# Tuning an antibody against a RadC-like protein

A glutamate on a loop marked this site on the DNA repair protein RadC-like protein from Novosphingobium. The starting antibody Fv met it with heavy-chain arginines, while the light chain reached toward the target's N-terminus.

Target: MLSRDFPPLLADMMGPLAREVLLIAYLDTHGHALGHVFLGGEDANAVHGRYRPLIAPALRLGAAGFLLAHNHPSGDPRPSAADIRATHGLQALGRALELEFADHLVVGGRQVTSMRACGLLGGRIERRRRAA

Starting antibody: VH: QVQLVQSGAEVKKPGASVKVSCKASGYIFTRRPIHWVRQAPGQGLEWMGWIRPVNGNTNYAQKVQGRVTMTADTSTSTAYMDLRSLRSDDTAVYYCARPLGFIAMGVWGQGTTVTVSS VL: DIVMTQTPLSLSVTPGQPASISCKSSQSVLNWLGFIRLYWYLQKPGQPPQLLIYEASKRASGVPDRFSGSGSGTDFTLKISRVEAEDVGIYYCMQSNQDPETFGQGTKVEIK

Here is the predicted structure of the unmutated complex.
Amino acid sequence: MLSRDFPPLLADMMGPLAREVLLIAYLDTHGHALGHVFLGGEDANAVHGRYRPLIAPALRLGAAGFLLAHNHPSGDPRPSAADIRATHGLQALGRALELEFADHLVVGGRQVTSMRACGLLGGRIERRRRAA
Amino acid sequence: QVQLVQSGAEVKKPGASVKVSCKASGYIFTRRPIHWVRQAPGQGLEWMGWIRPVNGNTNYAQKVQGRVTMTADTSTSTAYMDLRSLRSDDTAVYYCARPLGFIAMGVWGQGTTVTVSS
Amino acid sequence: DIVMTQTPLSLSVTPGQPASISCKSSQSVLNWLGFIRLYWYLQKPGQPPQLLIYEASKRASGVPDRFSGSGSGTDFTLKISRVEAEDVGIYYCMQSNQDPETFGQGTKVEIK
Repeated sequence: MLSRDFPPLLADMMGPLAREVLLIAYLDTHGHALGHVFLGGEDANAVHGRYRPLIAPALRLGAAGFLLAHNHPSGDPRPSAADIRATHGLQALGRALELEFADHLVVGGRQVTSMRACGLLGGRIERRRRAA
Repeated sequence: QVQLVQSGAEVKKPGASVKVSCKASGYIFTRRPIHWVRQAPGQGLEWMGWIRPVNGNTNYAQKVQGRVTMTADTSTSTAYMDLRSLRSDDTAVYYCARPLGFIAMGVWGQGTTVTVSS
Repeated sequence: DIVMTQTPLSLSVTPGQPASISCKSSQSVLNWLGFIRLYWYLQKPGQPPQLLIYEASKRASGVPDRFSGSGSGTDFTLKISRVEAEDVGIYYCMQSNQDPETFGQGTKVEIK
């Protein structure tokens, strides 16, 4: 399912799209996909702060975490300031629900930027204390 | 607090079956798999398999494949491990455990001693 | 299956002295997301295992900083900078990169 071939696959699938699309992949404890959701238009807009529909499938699937990917129709693979703010909001929500935030991939043309690799994700959370 | 509480010790004869329970509390039971790990006297830890309570999916270790059934009752937040056709080398302490996010087996039950003797 | 090999299998340590335990995996435990799926557990006498280290080097909550983990690829090390009486037990490395999840044989640490 998901593998090291996934970012090039994303570039092929999402890079040519004329509009912004958000992918959410729900992951097990090994990082394998349990399921996914594609969202477009207003549903892809994290500014609205309606993250619960994005997280609900994770709870139904028993996911350990999730991964985001979206495209920039402009072809620019750099995360925007808005992308970074939305990412931190989802990381915080994931922490509260014991869901690991694996990465946010930004697709621009044939290029994919990993926010994890760029150091744009927050630090880890120790979940044992919060679960008790 | 997240807790896993297991059923009490069992003494069985060869050929019998044993069913160990693991009651979860302090979290939403369907959000994480339950793993089963055993430890024979004086030996190391041996993974037996996992169950996902949300859908009942399982994966069993090859050594116990065909003799084990793992189930989950979501109404009672309880996982079960049923081991059949018991042999003396099944004598062990049986643990249930659950991951913390991507952290494998971060919470463990207290263990259930199963003794198989004639 | 990924085989985990620990050395030594037994250590006798004078209180206050350091201890070091090696764990070698038969293949990589780095997953496709870049997480190192390597863990260290301590099993004290009469108790279930408890998590000490995850992702090869990160201490679990409540674990003293005298415990440290290091390594990459297939070679990993747990170090205790100053062994205390409460550190007695059996230490296991474990991988969770693929099923079956597998443990090392264990290293028994005793105070002499």

All structures and outcomes came from computation, not from experiment. Each design was compared with the incumbent, the best one so far. Numbering is sequential along each chain.

## 1. Light R37S

Light R37S was predicted to weaken binding. This CDR-L1 arginine had hydrogen-bonded to the backbone of target T29. Serine may have been too short to reach it, although the variant could not be placed reliably.

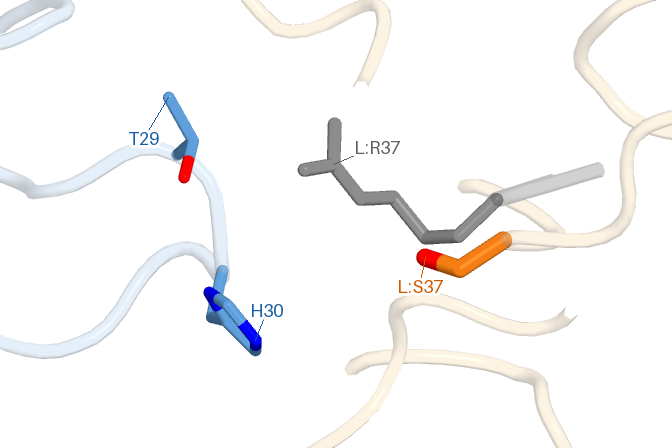
Light R37S beside target T29 and H30, with the old side chain gray, the new one orange and the target blue. These views use one predicted model apiece and draw its polar contacts as dashes; some don't hold up in repeat predictions, and the text doesn't count them.

## 2. Light W32Q

The light W32Q design underperformed in silico. In CDR-L1, tryptophan had rested against target L2, S3, R4 and F6 and hydrogen-bonded to the G31 backbone. Glutamine's placement was uncertain, but it probably could not replace that broad aromatic surface.

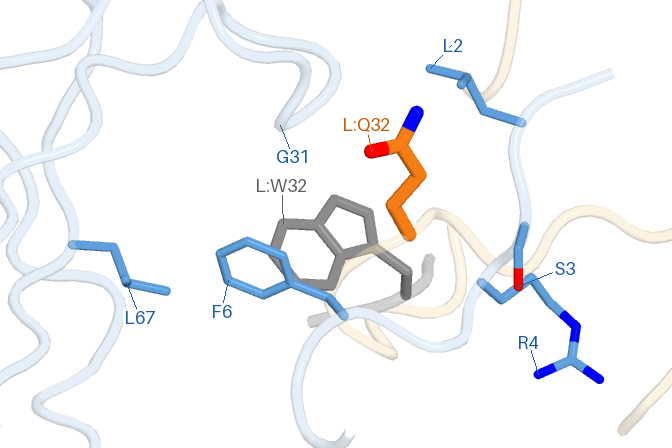
Light W32Q with target L2, S3, R4, F6 and G31.

## 3. Heavy L100Y

Heavy L100Y was expected to enhance affinity and was carried forward. This CDR-H3 position traded contact with target R128 for packing against target E98, which also gained a salt bridge to heavy R32. The ring may have helped organize the antibody around that glutamate.

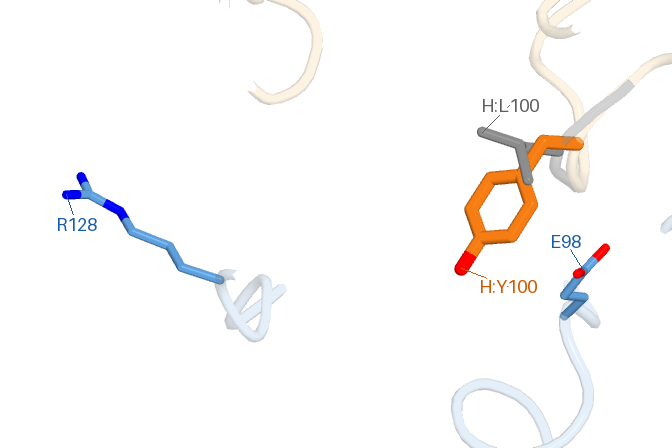
Heavy L100Y with target E98 and R128.

## 4. Light R37L

With light R37L, predicted binding weakened sharply. No dependable structure emerged, but leucine's side chain cannot donate arginine's hydrogen bond to the target T29 backbone, and it may have left that polar group covered without a partner.

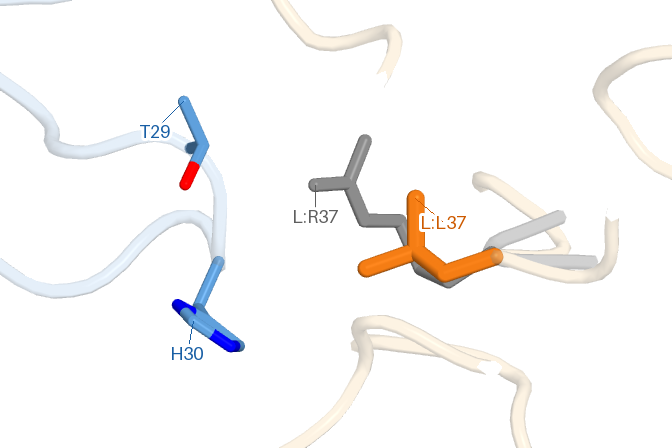
Light R37L beside target T29 and H30.

## 5. Heavy F102I

Heavy F102I underperformed by a wide margin in silico. The CDR-H3 phenylalanine had nestled among target L27, A64, G65, E100 and A102. Shorter, branched isoleucine presumably filled this patch poorly, though its own contacts could not be established.

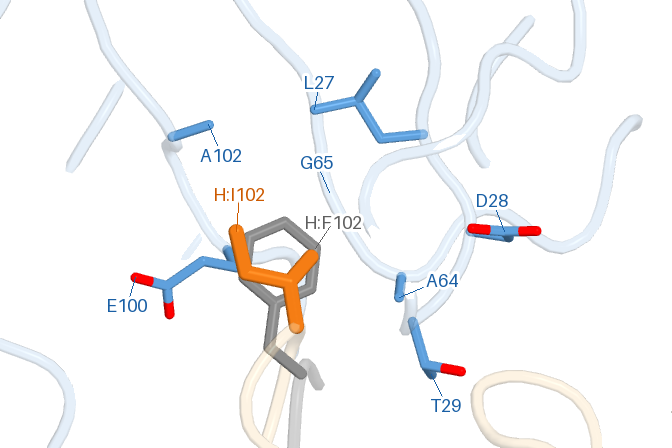
Heavy F102I among target L27, A64, G65, E100 and A102.

## 6. Heavy Y100S

Heavy Y100S was expected to reduce affinity. Tyrosine had leaned on target E98, whereas serine found no lasting contact. The salt bridge from heavy R32 to that glutamate also disappeared, supporting the idea that the ring steadied its neighbors.

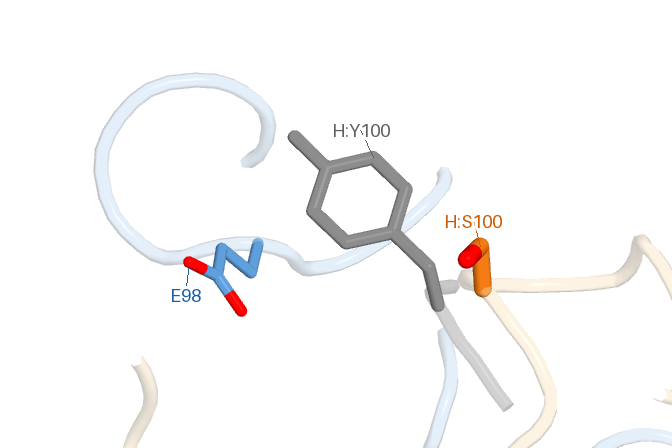
Heavy Y100S beside target E98.

## 7. Heavy R98Y

The mutation heavy R98Y, in CDR-H3, was predicted to weaken binding. A salt bridge to target E98 became a hydrogen bond, and light E55 came close to the similarly charged target E100. This acidic stretch apparently preferred a positive partner.

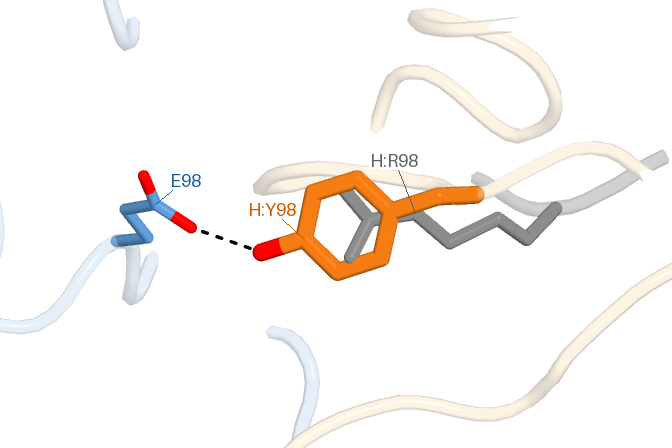
Heavy R98Y beside target E98.

## 8. Light N97L

Light N97L outperformed the incumbent in silico and replaced it. The CDR-L3 asparagine had only grazed target H30, and leucine merely brushed target H30 and H32. The benefit may have been indirect, since light N31 and S96 gained hydrogen bonds to target H30.

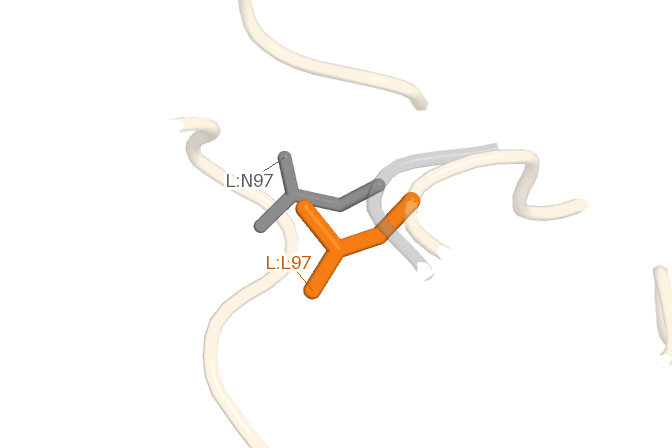
Light N97L, with no target residue near enough to draw.

## 9. Light R37Q

Light R37Q was predicted to strengthen binding and was kept. Glutamine preserved the hydrogen bond to the target T29 backbone, while heavy R52 gained contacts with target L34 and G62. Together with the serine and leucine results, this suggested that the position needed a donor with enough reach, but no charge.

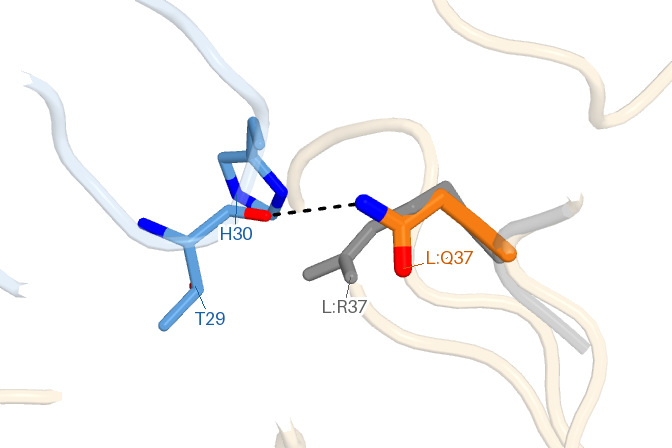
Light R37Q beside target T29 and H30.

## 10. Light E55Q

For light E55Q, the expectation was reduced affinity. The CDR-L2 glutamate had formed a salt bridge with target R124, whereas glutamine made no consistent contact. Because the side chains are similar in size, the lost charge was the likely cause.

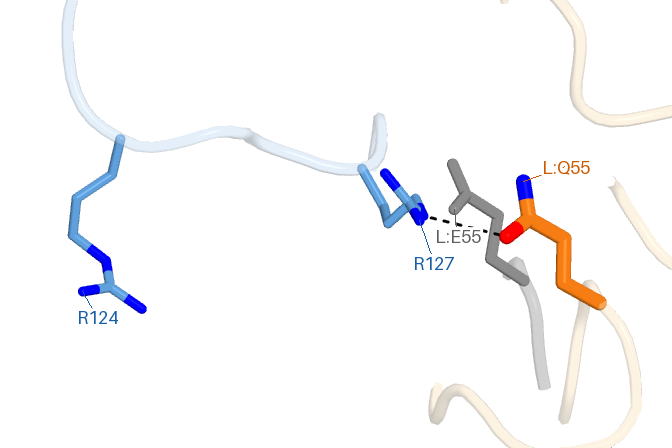
Light E55Q with target R124 and R127.

## 11. Heavy Y100A

Heavy Y100A was predicted to weaken binding greatly. In the incumbent, tyrosine now lay against target I125, E126 and R127 as well as E98. Alanine only skimmed target R130, and the antibody shifted. A large side chain seemed necessary to link the acidic loop with the target's C-terminal tail.

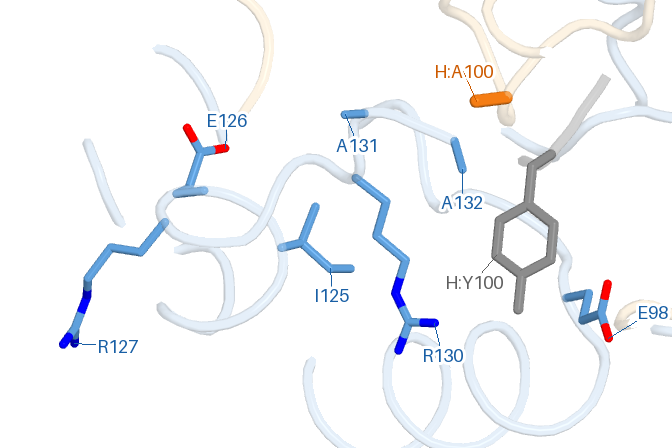
Heavy Y100A with target E98, I125, E126, R127 and R130.

## 12. Heavy F102L

Heavy F102L was expected to reduce affinity steeply. Leucine touched target T29, A64 and E100 but lost the ring's contacts with L27, G65 and A102. As with isoleucine, hydrophobicity alone appeared insufficient without phenylalanine's size and flat shape.

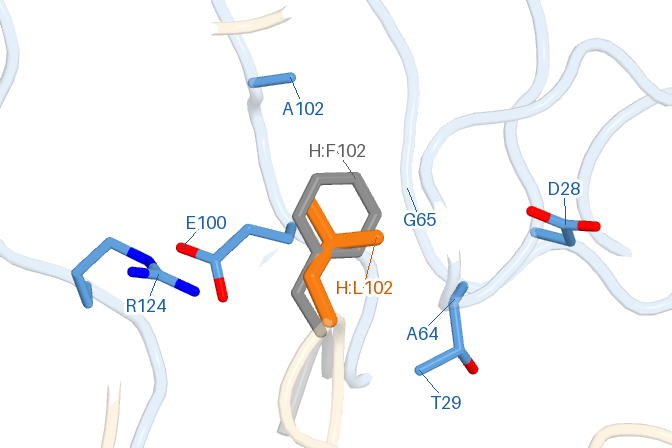
Heavy F102L among target T29, A64, G65, E100 and A102.

## 13. Heavy A104T/G106M and light L30D

Combining heavy A104T/G106M with light L30D gave a design that outperformed in silico and became the incumbent. In CDR-H3, heavy T104 brushed target T29 where alanine had made no stable contact, and heavy M106 settled against target E126 where glycine had grazed R127. In CDR-L1, light D30 kept the backbone hydrogen bond to target R4 but lost leucine's packing there. This comparison could not assign credit to any single mutation.

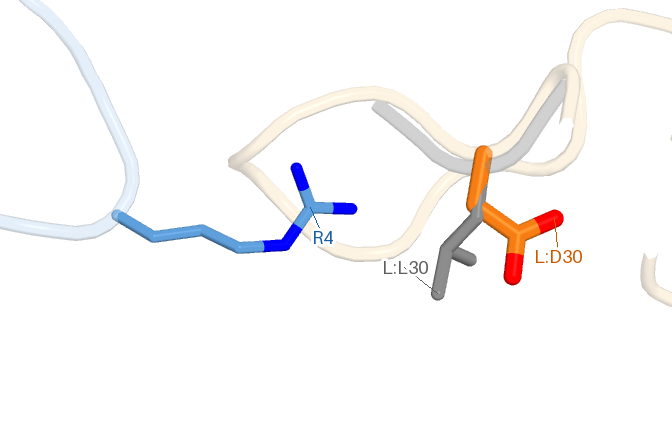
Light L30D beside target R4.

## 14. Light L33Y

In silico, light L33Y underperformed severely. The CDR-L1 leucine had touched target A102 and used its backbone to hydrogen-bond with target R116. Tyrosine added contacts with target L27 and G31, but that bond vanished, as did the one from light N31 to target H30. The extra bulk probably displaced the antibody loop.

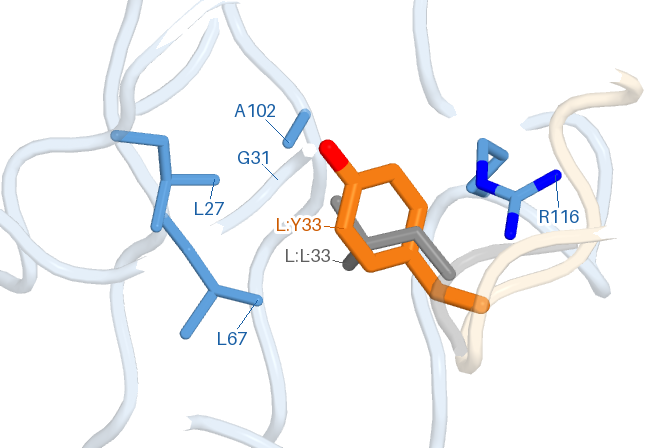
Light L33Y among target L27, G31, A102 and R116.

## 15. Heavy M106G

The reversion heavy M106G left predicted binding about the same, so the incumbent stayed. Methionine's contact with target E126 was lost, while heavy T104 gained a hydrogen bond to target T29. Methionine thus looked dispensable, pointing to heavy A104T, light L30D or both for the earlier gain.

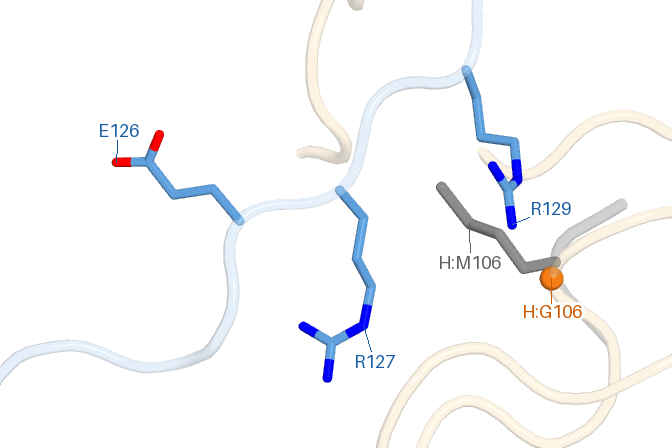
Heavy M106G with target E126, R127 and R129.

## The resulting antibody

The best design carried heavy L100Y/A104T/G106M and light L30D/R37Q/N97L. It far outperformed the start in silico, and its interface was modelled with confidence.

Final antibody: VH: QVQLVQSGAEVKKPGASVKVSCKASGYIFTRRPIHWVRQAPGQGLEWMGWIRPVNGNTNYAQKVQGRVTMTADTSTSTAYMDLRSLRSDDTAVYYCARPYGFITMMVWGQGTTVTVSS VL: DIVMTQTPLSLSVTPGQPASISCKSSQSVDNWLGFIQLYWYLQKPGQPPQLLIYEASKRASGVPDRFSGSGSGTDFTLKISRVEAEDVGIYYCMQSLQDPETFGQGTKVEIK

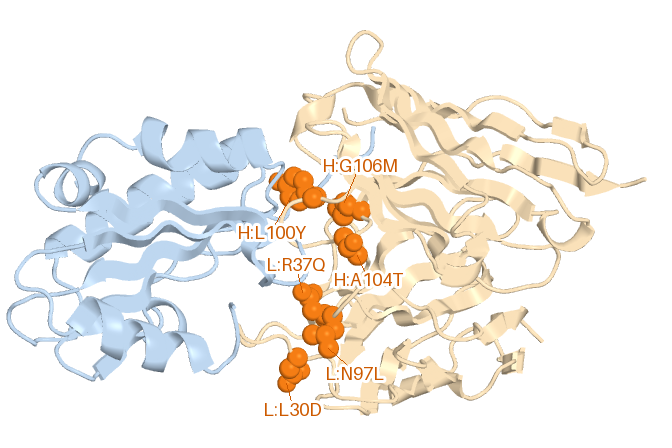
The final complex, with the target pale blue, the antibody pale orange and side chains that differ from the start as orange spheres.

## What this target wants

The predictions favored aromatic rings at heavy Y100, between target E98 and the tail, at heavy F102, on the patch around target A64, and probably at light W32, against the target's N-terminus. They favored complementary charges where salt bridges formed, with heavy R98 facing target E98 and light E55 facing target R124. The target T29 backbone was best served by a neutral donor, light Q37, while leucine suited light positions 33 and 97.

The changes to avoid were shrinking those aromatics, neutralizing those salt bridges, placing a short or nonpolar side chain at light 37, and crowding light 33 with tyrosine.